Q: The target is a bacterial methylated-DNA--[protein]-cysteine S-methyltransferase.

Target sequence: MRKKRISNDNLDKCLTSSISQIREYFTNQRKTFNIKLEMPMPPFYGKVLKEVRNIPYGEVRSYKDIACKVGSPNAYRATATANAKNMIPIIIPCHRVIGKNGDLGGYGGGLKIKKYLLKMEGVI

Starting minibinder: SILKELDKYDKEAKKIIRKNRDKSEEETIDILYKYAKSKGSFPPSGFILKILLGLVTYVIINH

Predicted complex (target, then binder):
Amino acid sequence: MRKKRISNDNLDKCLTSSISQIREYFTNQRKTFNIKLEMPMPPFYGKVLKEVRNIPYGEVRSYKDIACKVGSPNAYRATATANAKNMIPIIIPCHRVIGKNGDLGGYGGGLKIKKYLLKMEGVI
Amino acid sequence: SILKELDKYDKEAKKIIRKNRDKSEEETIDILYKYAKSKGSFPPSGFILKILLGLVTYVIINH
């Protein structure tokens, strides 16, 4: 199947649009993203990240909540691993997944950034 | 700050893209990856660099 070719003008435009939306998020002007993604992942990781993407701004879910949603209710460690494999934070809001008792758990960007994002969104 | 870092790498990525307008998108993405790797280990250690590489890899490919 032929790859879509995107010119360097399209690369500039796509980056500009996406960065503008991320800047708006960090300035409290945007809570949802209009950005089309294709991220090839093993099927379980893909299911997890799809459900993580559905977590609304200012809300959180536990790793167990996500594991249940993807049909693997006992797989919360594997769900945490899948969440940590997210290669595009913010757009897929992996910071919104926390431990069952409110523990922050881990975060690929470090817990300082996770706490900052949750505070910005009004969760903590 | 996150906004300052975002602006810095936005400007640097755009400079690279514009300097390489005569190259294919795939060649330019490779140059961007090499730039990000030179600023830290791969995968990038910086949060904003991780966002940039994710955008270049997964967002732009779908357009």

All structures and outcomes here are computed predictions of binding, not measurements.

What does the first trial, L6A in the binder's first helix, do?

A: Predicted affinity decreases sharply. Leucine rests against target I19, I22 and R23, and with alanine no reliable complex emerges. That largely greasy patch probably needs a bigger side chain to cover it.

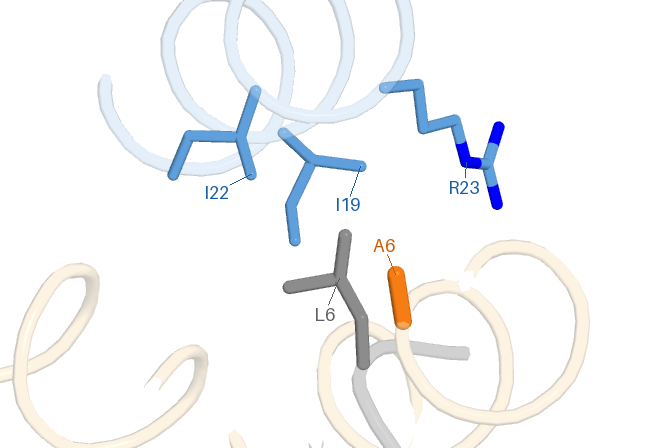
L6A beside target I19, I22 and R23, with the old side chain gray, the new one orange and target residues blue. Only one of the repeated predictions is pictured each time, with dashes for its possible hydrogen bonds; the text counts only contacts that most of the models share.

Q: And G54I, in the third helix?

A: The modelled interaction gets weaker. Glycine only grazes target M87 and I88. Isoleucine presses against M87, but binder R21 loses its salt bridge to target D12, so the added bulk may shift the binder.

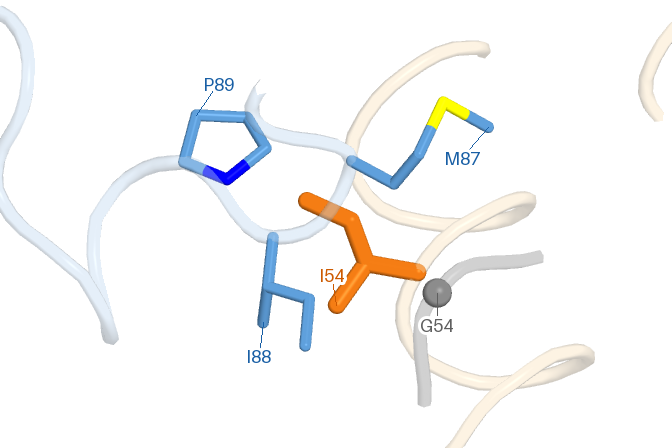
G54I near target M87, I88 and P89.

Q: What about G54L?

A: Computed binding goes down. Leucine merely brushes target I88, while binder L3 and L6 lose contact with target F26 and I19, respectively. Both replacements suggest there is little room here.

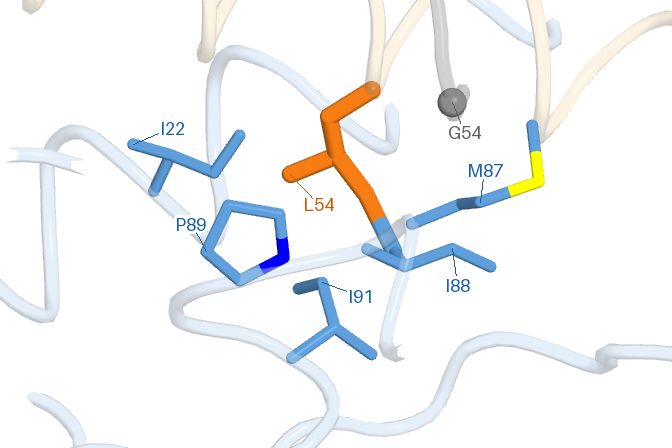
G54L near target M87, I88 and I91.

Q: How does I17V, in the first helix, fare?

A: Predicted affinity is about unchanged, so the starting design remains the running best. Valine still reaches target N8, L11 and D12, apparently enough despite a few contacts lost elsewhere.

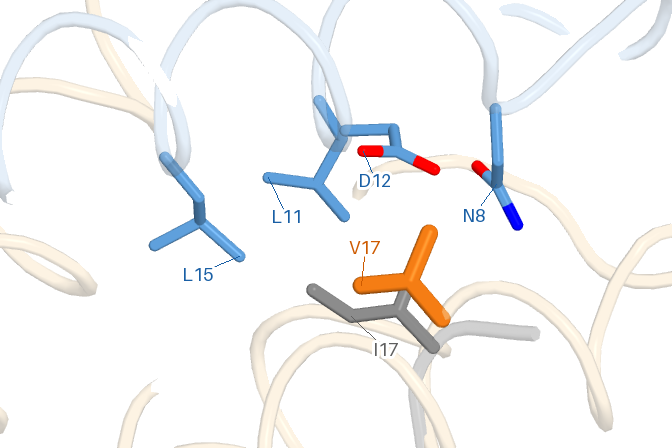
I17V with target N8, L11 and D12.

Q: What happens with K50V, in the third helix?

A: It is computed to be unfavorable. Lysine lies along target M87 and P89 and hydrogen-bonds to the backbone of N86. Valine, short and lacking a side-chain donor, keeps only P89, which plausibly explains the decline.

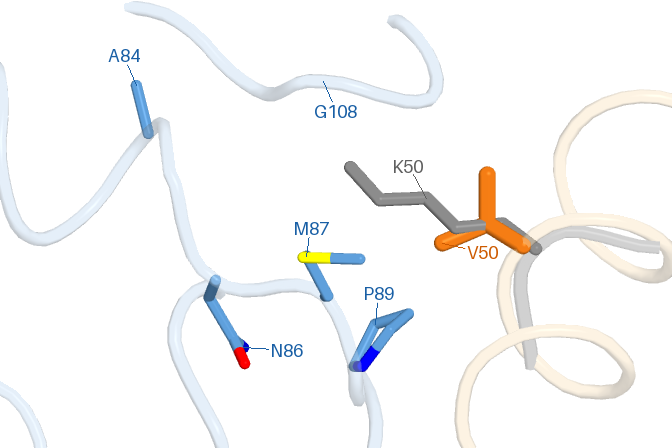
K50V beside target N86, M87 and P89.

Q: And L3K, near the binder's N-terminus?

A: Computed binding goes down steeply. Leucine covers target F26 and T27, whereas the lysine variant has no dependable placement. A charge is probably a poor substitute against that aromatic ring.

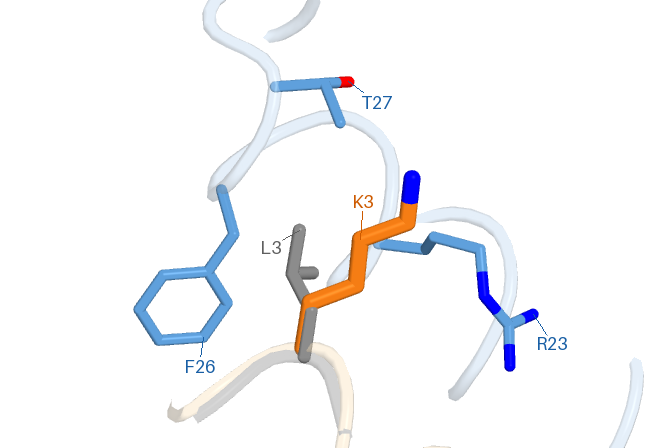
L3K near target F26 and T27.

Q: What does I17T do together with N62L, in the tail?

A: The pair weakens the modelled interaction. Threonine keeps target L11 and D12 but loses N8, and leucine meets target E38 where asparagine skimmed K36. Binder K14 also loses its hydrogen bond to target T16. Neither edit can be blamed individually.

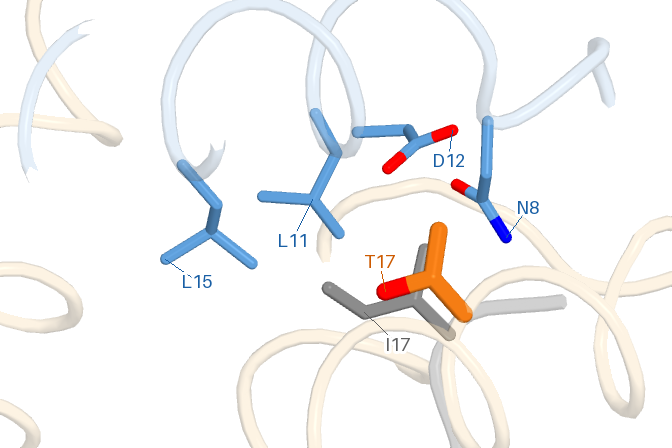
I17T with target N8, L11 and D12.

Q: How about F47L, in the third helix, with N62V?

A: Computed binding holds level. Leucine retains target P89, I90 and I113 but gives up the ring's contact with Y107, while valine settles along target K36, L37 and E38. The edits could be individually neutral or offset each other.

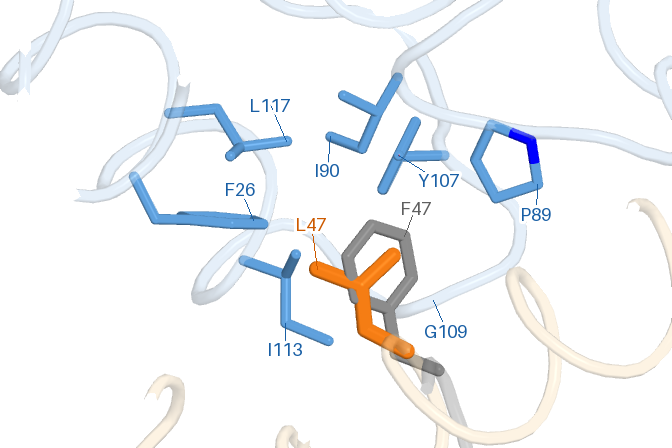
F47L among target P89, I90, Y107 and I113.

Q: What comes of V56A, in the third helix?

A: Predicted affinity increases, making this the running best. Valine has no lasting target contact, and alanine only grazes target L11 and L15. Some neighboring contacts disappear, so the contacts do not explain the gain.

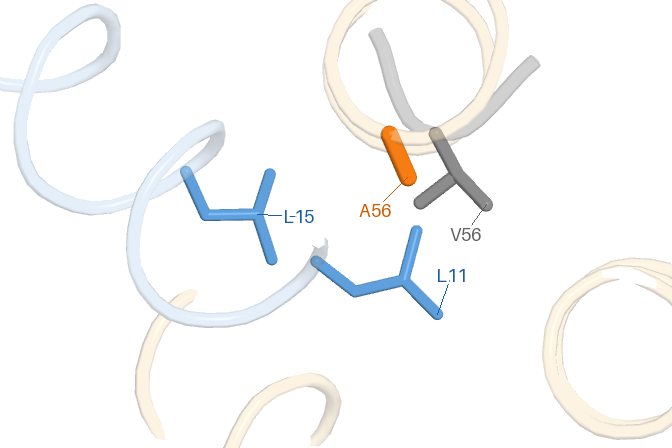
V56A near target L11 and L15.

Q: And L55I next door?

A: The modelled interaction gets stronger, and L55I joins V56A in the running best. Isoleucine keeps target L15, S18 and I19 and trades I88 for C14, while binder I17 gains target L15. Branching nearer the backbone may suit this face of the target helix.

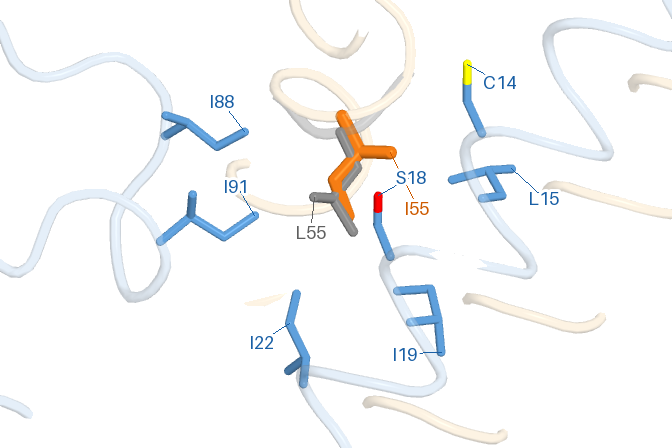
L55I among target C14, L15, S18, I19 and I88.

Q: What does E26D do in the second helix?

A: Predicted affinity stays much the same. Neither acid makes steady contact with the target, so shortening the side chain presumably matters little.

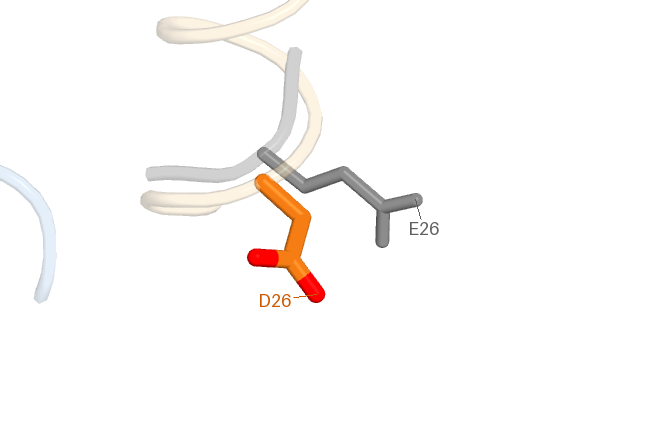
E26D, with no target residue close enough to draw.

Q: And its neighbor, with E25Y?

A: It is computed to be neutral and is not kept. Tyrosine leans on target L11 as glutamate does, and the ring finds no new partner.

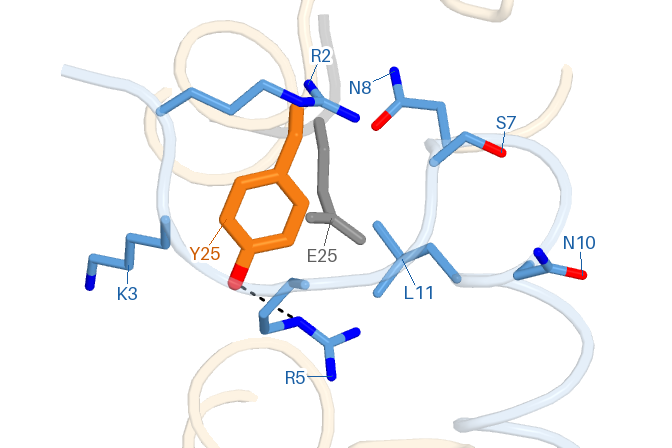
E25Y near target R5, N8 and L11.

Q: What about D10S, in the first helix, with E25L?

A: Together they lower predicted affinity. Serine still touches target I19, and leucine adds target R5 and I6 to L11, but binder K50 loses its hydrogen bond to target N86. Removing acids near target R23 and R5 may cost electrostatic attraction, though the edits' effects cannot be separated.

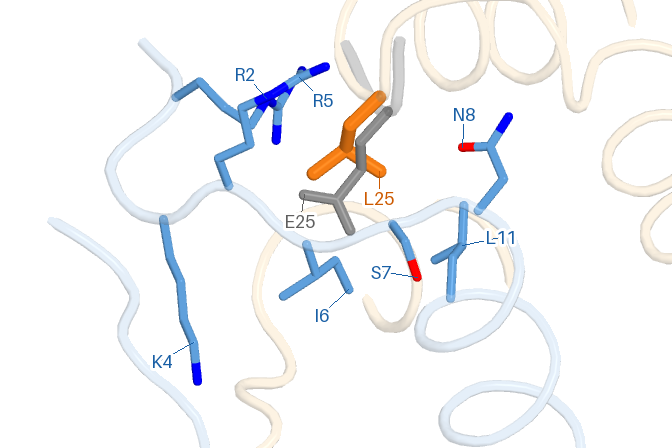
E25L beside target R5, I6 and L11.

Q: How does R21I, in the loop after the first helix, fare with I51A, in the third helix?

A: The modelled interaction gets much weaker. Isoleucine cannot form arginine's salt bridge to target D9 and only skims R5 and N8. Alanine still touches target P89 but offers less hydrophobic surface. Either change could contribute.

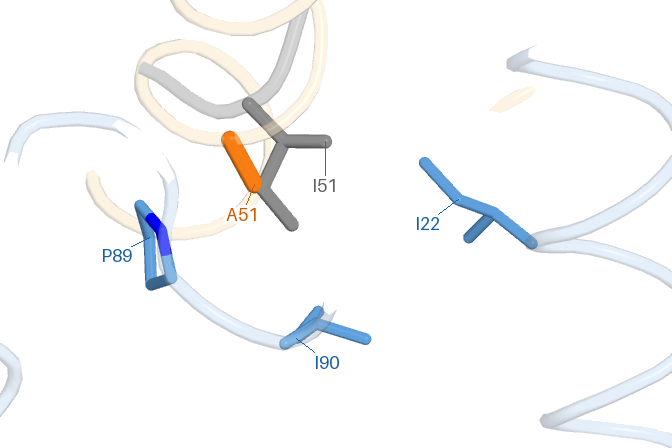
I51A near target I22, P89 and I90.

Q: And R21H alone?

A: Computed binding hardly moves, and arginine stays. Histidine also loses the bridge to target D9, just brushing N8, so that bridge seems dispensable. This casts suspicion on I51A in the previous trial, although R21I itself could be costly.

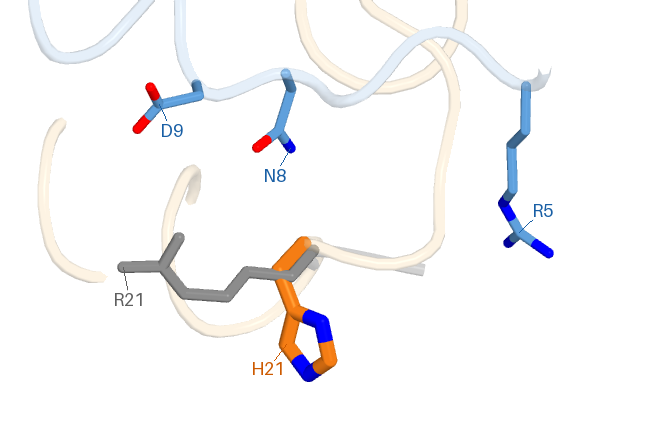
R21H near target R5, N8 and D9.

Q: What happens with L6R and E25R?

A: The combination is computed to be strongly unfavorable, with no trustworthy bound structure. Leucine had covered target I19, I22 and R23, and glutamate had touched target L11. Arginine at binder position 6 would put charge on greasy surface beside another arginine. That fits the result for L6A, but E25R may contribute.

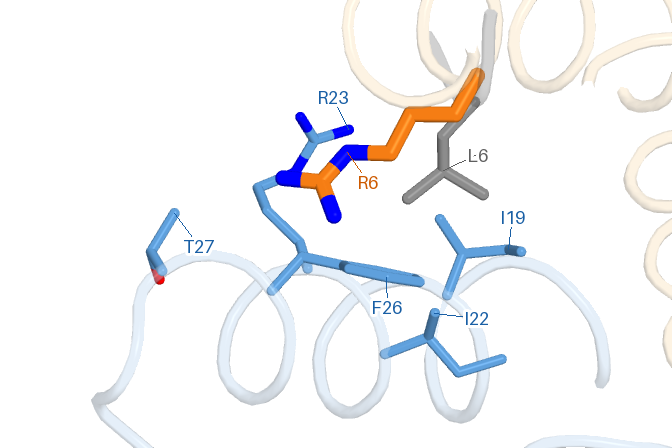
L6R laid onto the earlier design's pose, near target I19, I22 and R23.

Q: What about A13F, in the first helix, with I61P, in the tail?

A: Computed binding goes up, and both edits enter the running best. Phenylalanine rests on target L15, which alanine hardly reached. Proline keeps target C14 and exchanges K13 for N10. Covering the leucine or stiffening the tail could help, but the credit cannot be divided.

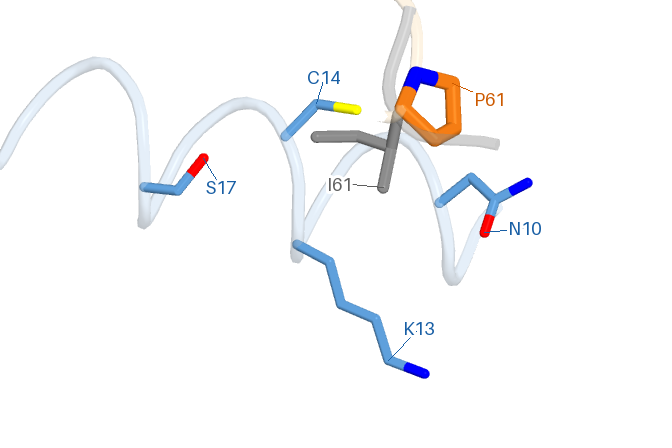
I61P beside target N10, K13 and C14.

Q: How does I17W fare?

A: Predicted affinity decreases. Tryptophan keeps target D12 and gains L15, but loses L11 and N8, including a backbone hydrogen bond to N8. Binder F13 also comes off target L15, suggesting that the large ring crowds its neighbors.

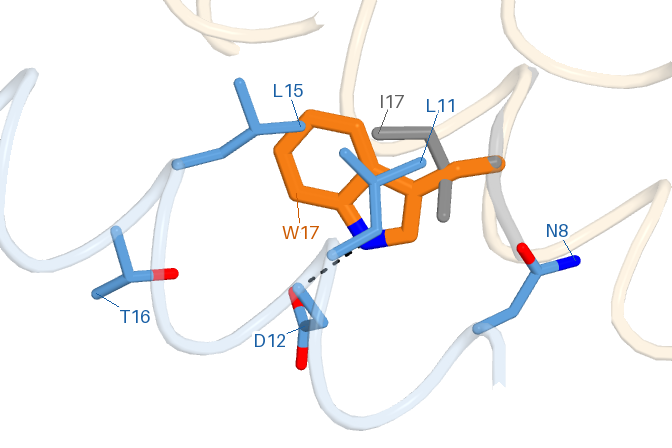
I17W with target N8, L11, D12 and L15.

Q: And L52F, in the third helix?

A: The modelled interaction is essentially unchanged, so leucine stays. Phenylalanine adds target L15 to the existing I19 contact, but binder L3 and L6 lose some of their contacts, perhaps cancelling the gain.

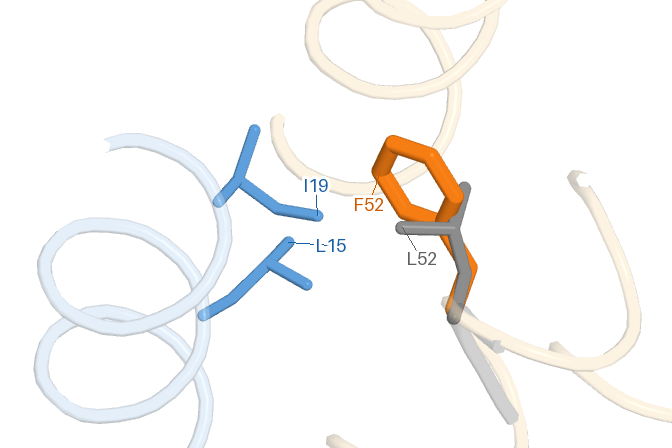
L52F beside target L15 and I19.

Q: Which design comes out best overall?

A: The one carrying A13F, L55I, V56A and I61P. Its predicted affinity is far above the starting design's, and its interface is modelled with confidence.

Final sequence: SILKELDKYDKEFKKIIRKNRDKSEEETIDILYKYAKSKGSFPPSGFILKILLGIATYVIPNH

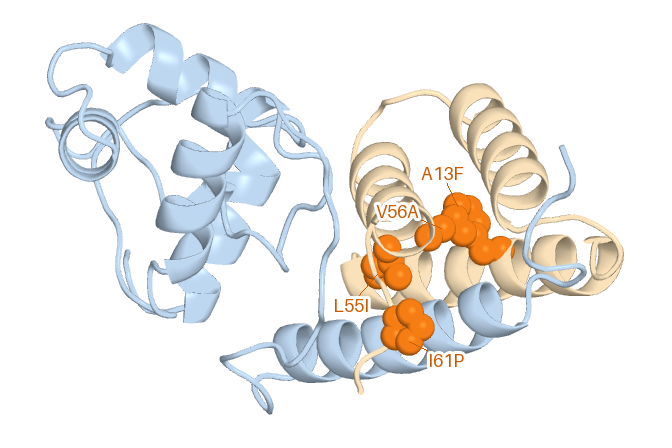
The final complex, with the target pale blue, the binder pale orange and side chains that differ from the start as orange spheres.

Q: What does this target want from a binder?

A: The predictions favor hydrophobic cover along the target helix running from L11 to T27. Binder L3 and L6 appear essential over target I19, I22, R23 and F26. Isoleucine or valine suits binder position 17, near target L11, and isoleucine beats leucine at position 55, beside target L15. Binder F13 and P61 are favored as a pair.

At the target loop from N86 to I90, the predictions favor a long hydrogen-bond donor like binder K50, with hydrophobic side chains at binder positions 47 and 51. Around the edges, binder D7 and D10 pair with target R23 and binder R18 with target D12, while binder Y58 and I60 form backbone hydrogen bonds with target E38 and K36, though none of these is probed alone.

Binder position 54 is best left as glycine, and position 56 prefers alanine to valine, while positions 21, 25, 26 and 52 tolerate some change. The predictions argue against shrinking binder L6, putting charge on the patch around target F26, and adding bulk at binder positions 17 or 54.